Side-chain changes in a minibinder against a Rhizobium Rap1a domain protein

The target, a Rap1a immunity protein domain-containing protein from Rhizobium: MSSIAVATLLAVIASKAPAGFSDVSQLSADCGASRQLVSGYVIGWLDKWNRDDFVARRGIAQSIPNARAMTNWAYFGESVGVDICIPAQVDAAKITAMFCDFLIHNPTLRDVPAEDVMSTFTGLNFSCDEK

The starting minibinder, of 94 residues: GERFRLSPEERRRLREILRKLERFEPASPEAREKQQGLMGFIQMVLRGPRYVSALSSAHLDVADEMVAFMGRQGAIDAGDVRLLREIVDRLRAA

Folding the sequences together gives this model.
Amino acid sequence: MSSIAVATLLAVIASKAPAGFSDVSQLSADCGASRQLVSGYVIGWLDKWNRDDFVARRGIAQSIPNARAMTNWAYFGESVGVDICIPAQVDAAKITAMFCDFLIHNPTLRDVPAEDVMSTFTGLNFSCDEK
Amino acid sequence: GERFRLSPEERRRLREILRKLERFEPASPEAREKQQGLMGFIQMVLRGPRYVSALSSAHLDVADEMVAFMGRQGAIDAGDVRLLREIVDRLRAA
């Protein structure tokens, strides 16, 4: 295998994270102009997170108890993200308002993928840790 | 049941233990497997209470075994072993 072919393959692997459909600049603008679009993004992200969290928890619970299971499900849990605990009385409109406030106060995030900004936002505001 | 939680000090110590485990060079495939498994357990603990609540008693037995093994390997010290065993005990009680 030539050096050029190897370098091309490694570059493709290293650089090929898929782009998301939403970006922070558009979400921030929509917070003022079309807040329902931001609400749809927030709800969709949370629903996907909730399903992934359920699958991860069920997967570890049903796994053969050995060291490899701990490794594998910790890795999957890392990709799901930190635990999110939303109080029962907090609705989507409130979460959206908080997210929009977060975007307004953190303008340097516009170059960060929106899904990662959402992960950071939820980790900061809806941690499952006791105070 | 009692909810499992970590103090800020416990979180700092667990992250220090992860760093020790990351730097440990295993001498065998078994040691590598247990190193990776114990790191995984600690990462689940640091993730939060929802994820660790899915661990069964049998999973916690494995965690105890990995802690003891890594202590014998010298990857973590006696204080680290004591902390991790206390965490496993609290998870069993939760």

The site on the target combines a largely nonpolar helical surface (I60, M70, A74), nearby charges (D53, R57, R68, E78) and loops carrying P65, D83 and D129. The binder meets it mainly through helices 2, 3 and 4. All structures and binding effects here are computed, and confirming them would take experiments. Each variant is built on and compared with the current lead, initially the starting design.

1. Swap in M44Y and R47M and the binder ends up weaker in predicted binding. On helix 2, position 44 trades target M70 and A74 for I60 and W73, while position 47 leaves target E78, G81 and V82 for G77. Backbone hydrogen bonds to target T71 and D83 disappear, suggesting that the helix sits less well.

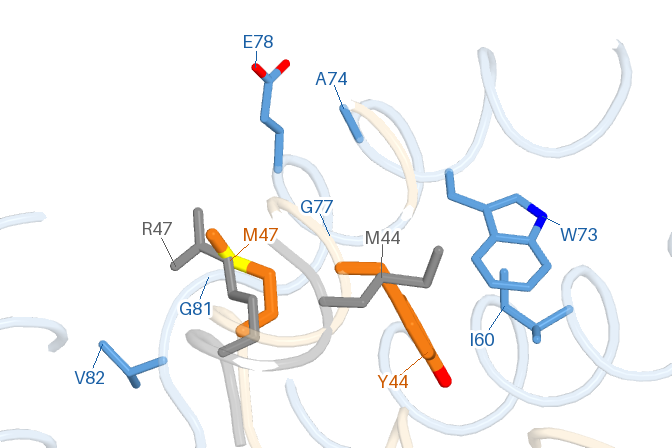
Binder changes M44Y and R47M near target I60, W73 and G77, with old side chains gray, new ones orange and target residues blue. Each close-up shows one of several predicted models, with close polar atoms joined by dashes; the text counts only contacts that most of the models share.

2. The E33N, R50W, Y51S variant is predicted to bind more weakly than the current lead. Positions 33 (helix 2) and 50 (helix 3) lose salt bridges to target R68 and D53, respectively. The small S51 hydrogen-bonds to target D83 but gives up the tyrosine's broad packing. New salt bridges from binder R47 apparently do not compensate.

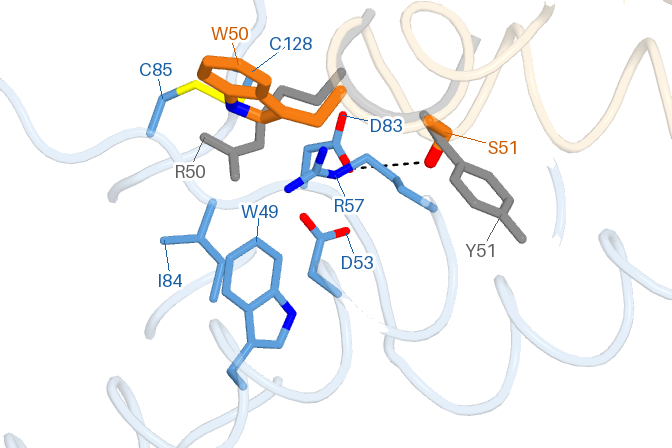
Binder changes R50W and Y51S, with target D53, R57 and D83.

3. Annotation for R47I with V62F: strongly affinity-reducing, as modelled. In the current lead, R47 lies against target E78, G81 and V82, and V62, on helix 4, against target P65 and N66. The variant cannot be placed reliably on the target, so its contacts offer no explanation.

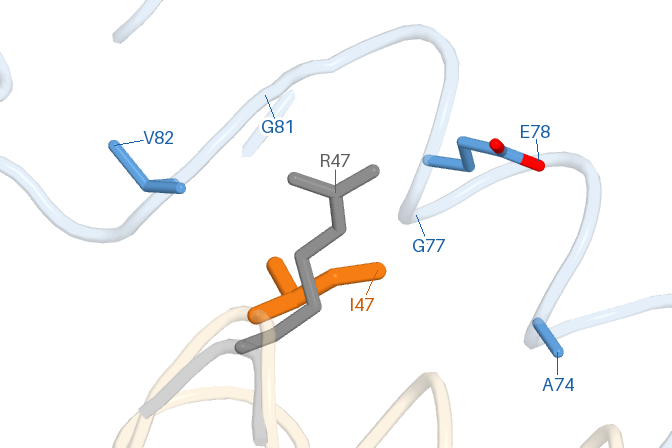
Binder change R47I, with target E78, G81 and V82.

4. Swap in A58S and V62F and the expected result is a weaker binder. Both helix 4 positions keep their contact with target P65, and the phenylalanine also reaches target A67. Binder E33, however, loses its salt bridge to target R68, perhaps because accommodating the ring shifts the binder.

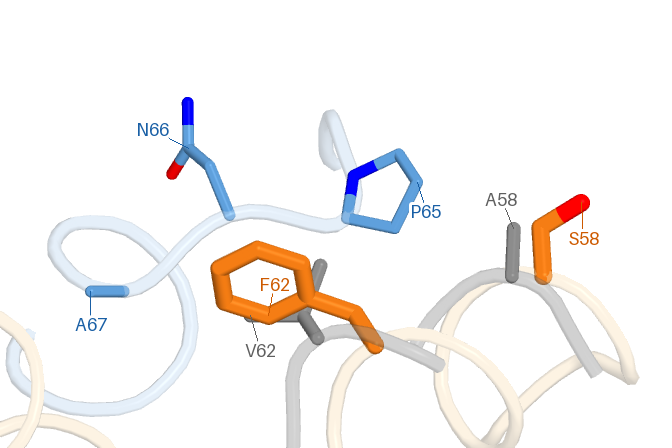
Binder changes A58S and V62F, with target P65, N66 and A67.

5. The M44I, Y51R variant is a stronger predicted binder than the current lead, and both changes are carried forward. Isoleucine keeps the methionine's contacts with target M70 and A74 and adds I60. Arginine still lies along target A56 and I60, as tyrosine did, but also forms salt bridges with D53 and D83 and a hydrogen bond to the G81 backbone. Its nonpolar stem and charged tip seem well matched to this acidic spot, although neither change is tested alone.

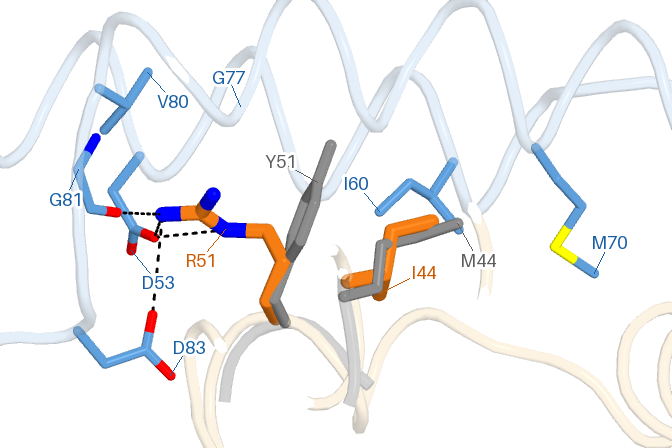
Binder changes M44I and Y51R, with target D53, I60, M70 and D83.

6. Annotation for R50W, R51N and V62I: predicted to reduce affinity. Binder N51 offers neutral hydrogen bonds to target D53 and D83 in place of salt bridges, and W50 gains contact with target I84 and C85 but cannot pair with the charge of D53. Binder I62 keeps the valine's partners, so the lost positive charges are the likelier cause.

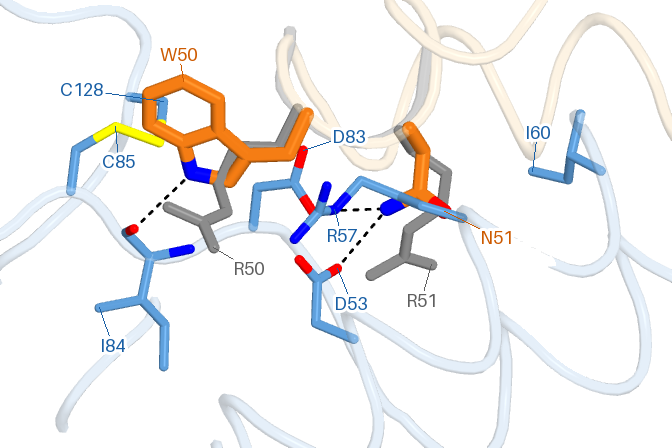
Binder changes R50W and R51N, with target D53, D83, I84 and C85.

7. Swap in Q36D and R47F and the binder ends up stronger by prediction, becoming the current lead. Phenylalanine retains the arginine's contact with target V82 and its main-chain hydrogen bond to D83, and adds G77 and E78. Glycine leaves backbone exposed, which plausibly suits a flat ring. Position 36 keeps its backbone bond to target T71, and the two contributions cannot be separated.

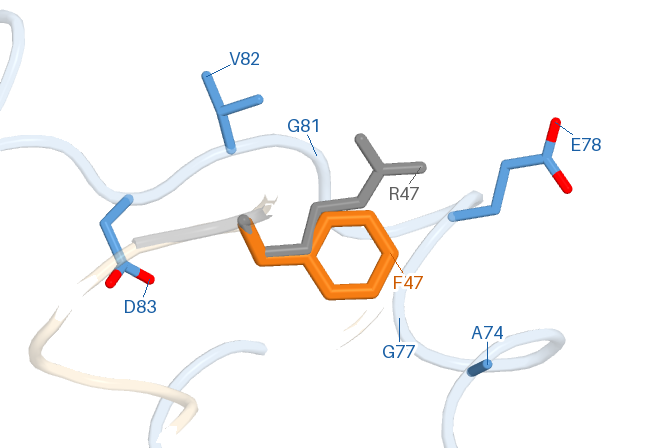
Binder change R47F, with target G77, E78, V82 and D83.

8. The G1S, F47M, R51Y variant is computed to be a far weaker binder than the current lead. Tyrosine hydrogen-bonds to target D53 but forfeits the arginine's salt bridges. Methionine keeps only target G77 of the ring's partners, and the main-chain bond to D83 goes. Position 1 makes no lasting contact either way, which points to the other two changes.

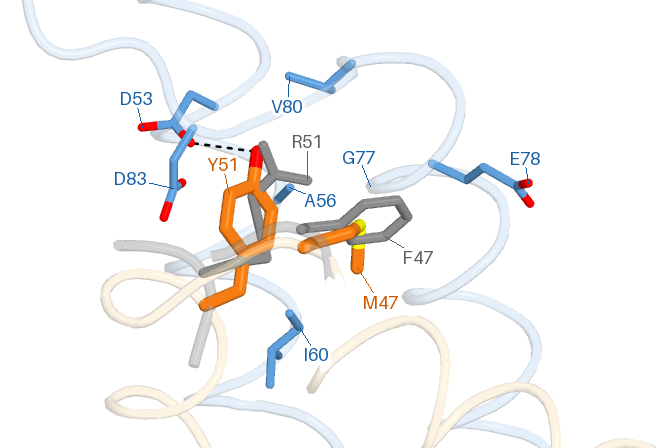
Binder changes F47M and R51Y, with target D53, G77, E78 and D83.

9. Annotation for Q35R, Q43K and M66L: affinity-enhancing by prediction, so all three enter the current lead. On helix 2, K43 keeps the glutamine's contact with target A74 and adds a salt bridge to E78. Position 35 has no consistent partner before or after, and L66, on helix 4, keeps target A67 but leaves M70. The new charge pair is the most plausible source of the gain, though it is not isolated.

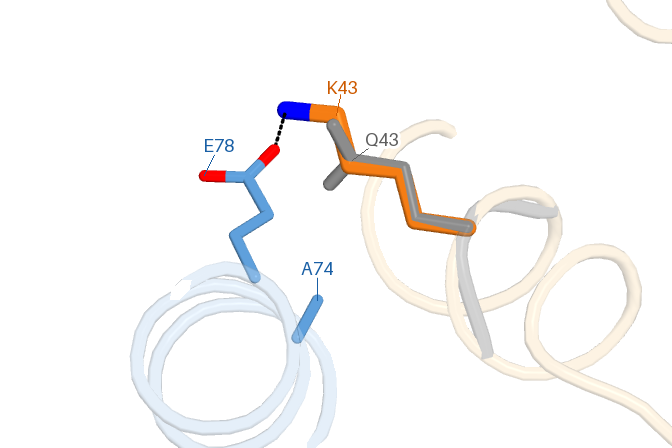
Binder change Q43K, with target A74 and E78.

10. Swap in G37Q, R50L and A63E and predicted binding ends up far weaker. Position 37 on helix 2 exchanges its backbone bond to target T71 for a bond to N66, and leucine at 50 loses target W49 and the D53 salt bridge. Position 63 only grazes target M70 in either form. Binder F41 also parts from that methionine, suggesting that helix 2 is displaced.

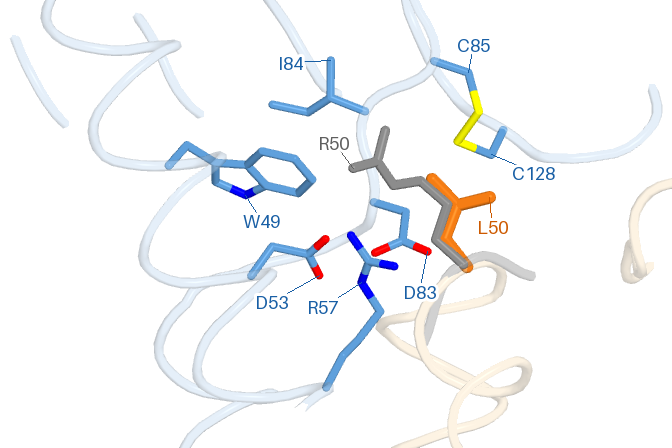
Binder change R50L, with target W49, D53 and D83.

11. The D36A, R51Y variant is expected to bind much more weakly than the current lead. Alanine preserves the backbone bond to target T71. Tyrosine rests against target A56, R57 and I60, but the salt bridges to D53 and D83 vanish, as does the main-chain bond from binder F47. Aromatic packing again seems a poor substitute for charge at 51.

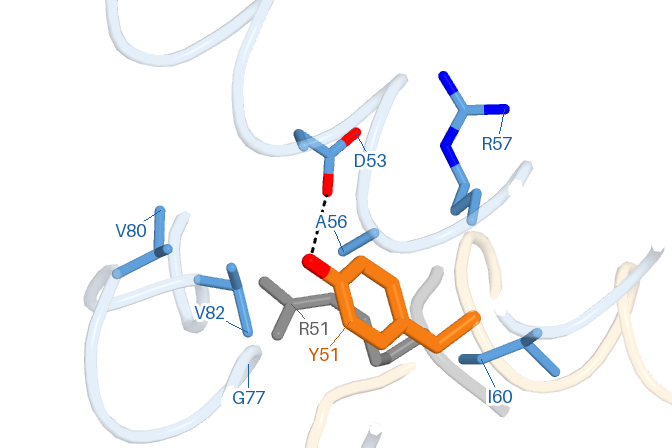
Binder change R51Y, with target D53, A56, R57 and I60.

12. Annotation for E33D, R50T and V62A: sharply affinity-reducing in the prediction. The shorter D33 still pairs with target R68. Threonine hydrogen-bonds to target D83 but gives up W49 and the D53 salt bridge, and alanine scarcely reaches target P65 and M70, which valine contacts. Either loss, or both, could account for the drop.

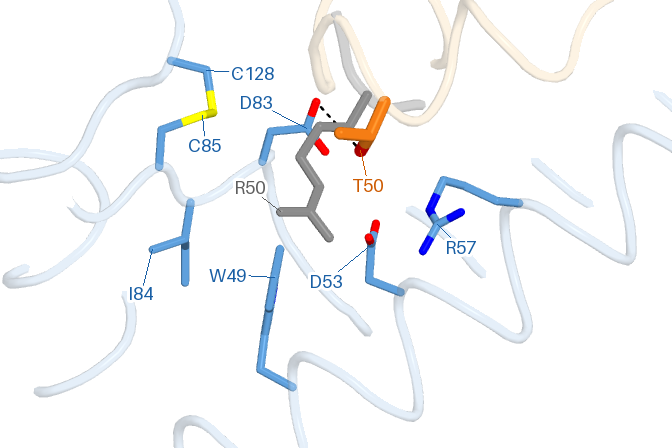
Binder change R50T, with target W49, D53 and D83.

13. Swap in G48N and L55S, in the loops flanking helix 3, and the modelled binder ends up far weaker. Asparagine makes more contact with target D83 than glycine does, but may restrict the turn. Serine loses the leucine's contacts with target I60 and M70, probably leaving that nonpolar patch less covered.

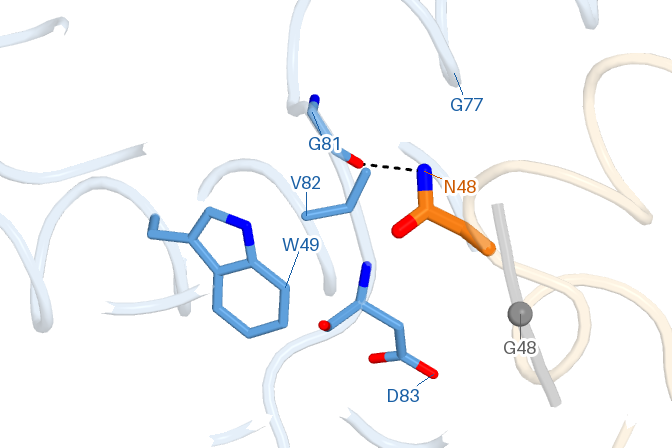
Binder change G48N, with target G81, V82 and D83.

14. The E33Q, D36S, V62K variant is a weaker predicted binder than the current lead. Neutral Q33 loses the salt bridge to target R68, while S36 keeps the backbone bond to target T71. Lysine retains the valine's partners but brings a charge near target P65 and M70. The missing ion pair and this mismatch may both contribute.

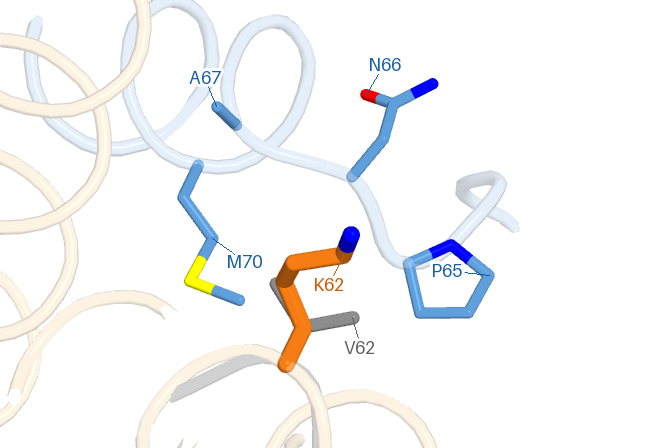
Binder change V62K, with target P65, N66 and M70.

15. Annotation for I44A, F47R and V62F: a large computed loss of affinity. Alanine touches target W73 instead of I60, M70 and A74, probably underfilling the nonpolar centre. Arginine stays against target G77 and E78 but loses A74. The ring at 62 reaches target A67 while binder L66 loses it, which hints at crowding.

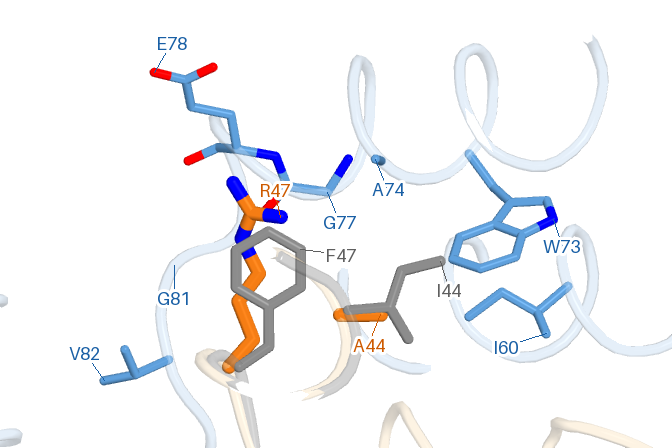
Binder changes I44A and F47R, with target I60, W73, A74 and E78.

16. Swap in G40L, P49Q and R50K and the binder is predicted to end up much weaker. In the current lead, G40 on helix 2 skims target M70, T71 and A74, P49 meets target C128, and R50 pairs with target D53. Leucine may lack room at 40, but no dependable bound arrangement emerges to support any explanation.

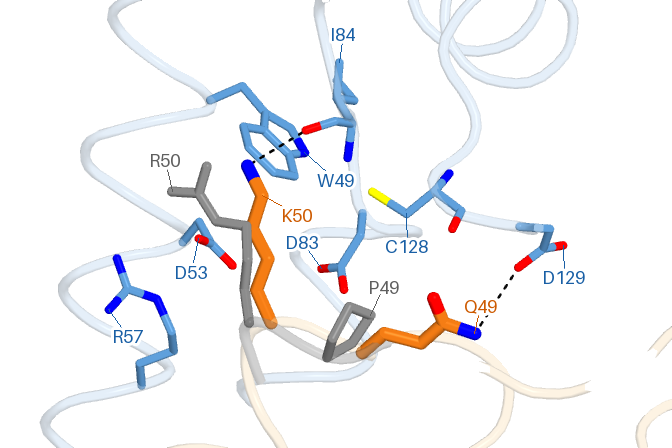
Binder changes P49Q and R50K, with target D53, D83 and C128.

17. The R5I, F47Y, R51Q variant binds far more weakly than the current lead, as computed. Glutamine hydrogen-bonds to target D53 but lacks the arginine's salt bridges. Tyrosine, just a hydroxyl larger than phenylalanine, loses target A74, G77 and E78 and the main-chain bond to D83. Closer contact between binder I5 and target E130 evidently does not offset this.

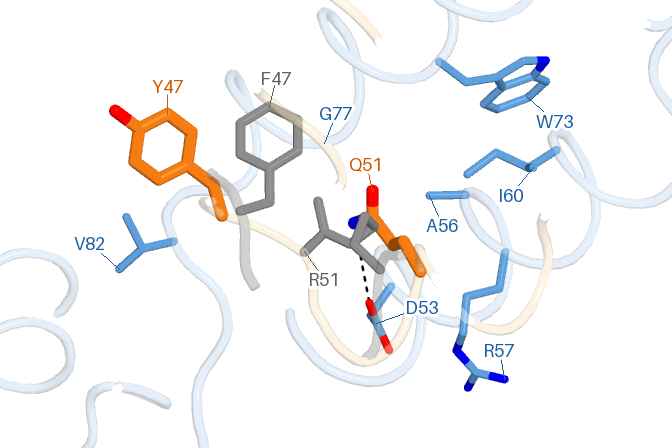
Binder changes F47Y and R51Q, with target D53, A56, G77 and V82.

18. Annotation for R5K, K43H and L66F: expected to reduce affinity greatly. Loop position 5 stays marginal, and F66 keeps target A67. Histidine, shorter than lysine and mostly uncharged, loses the salt bridge to target E78. Binder E33 and G37 also lose their bonds to target R68 and T71, so the cost may be spread along helix 2.

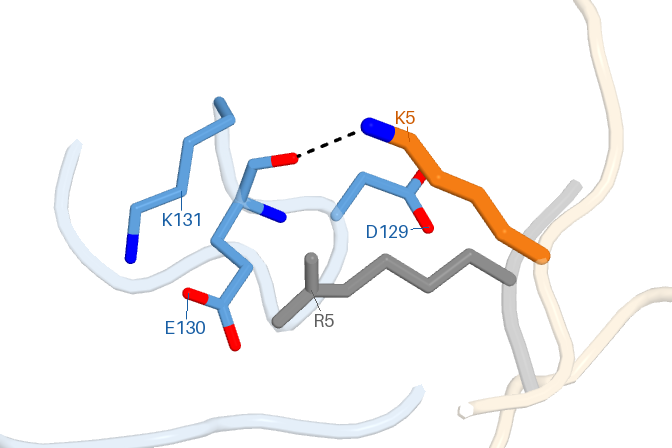
Binder change R5K, with target D129, E130 and K131.

19. Swap in R5Q, D36Q and G37F and modelled binding ends up far weaker. Binder Q5 engages target D129 and E130, and Q36 keeps its bond to target T71. Position 37 loses its own bond to that threonine as the ring meets target I64, A67 and M70. Binder F41 and K43 both lose packing, suggesting that the added bulk pushes helix 2 out of place.

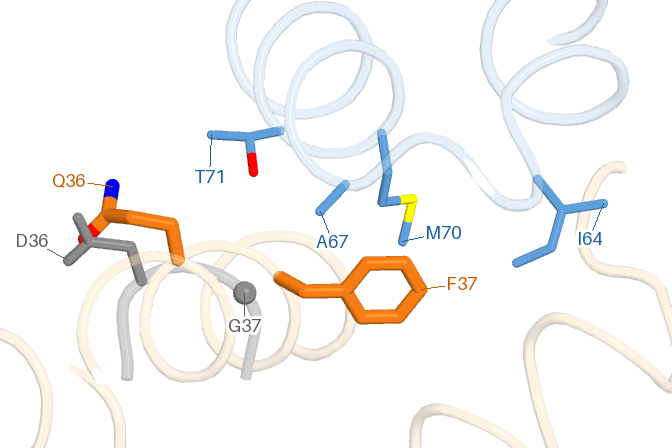
Binder changes D36Q and G37F, with target I64, A67, M70 and T71.

The best design overall is variant 9, which carries Q35R, Q36D, Q43K, M44I, R47F, Y51R and M66L. It is predicted to bind far better than the start, and its interface is modelled with confidence.

Final sequence: GERFRLSPEERRRLREILRKLERFEPASPEAREKRDGLMGFIKIVLFGPRRVSALSSAHLDVADELVAFMGRQGAIDAGDVRLLREIVDRLRAA

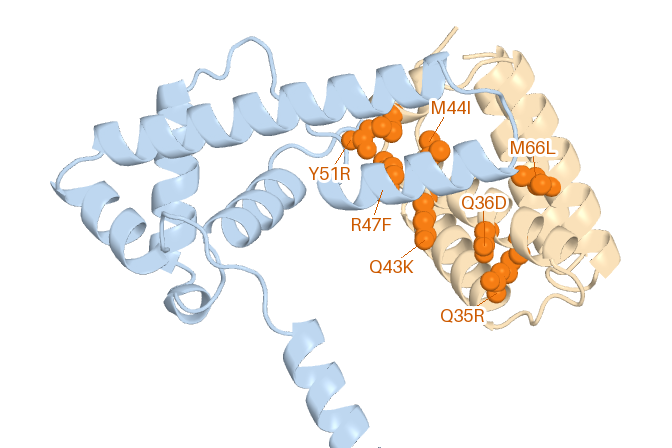
The final complex, with the target pale blue, the binder pale orange and side chains that differ from the start as orange spheres.

Because every variant combines changes, the preferences of single positions are inferences. The predictions favor a nonpolar centre bordered by complementary charges. Arginine is preferred at binder positions 50 and 51, where both pair with target D53 and the latter also with D83. Lysine at 43 answers target E78, and an acid at 33 answers target R68. In the centre, they favor medium-sized aliphatic side chains, binder I44 and L55, over target I60 and M70, along with phenylalanine at 47 against target G77 and E78 and a compact valine at 62 beside target P65.

The predictions disfavor removing these charges, even where a neutral replacement still hydrogen-bonds, and shrinking the side chains at binder positions 44, 55 or 62. They also argue against an aromatic ring at 62 and against added bulk at binder glycines 37, 40 and 48, whose small size probably lets the backbone approach target T71 and D83.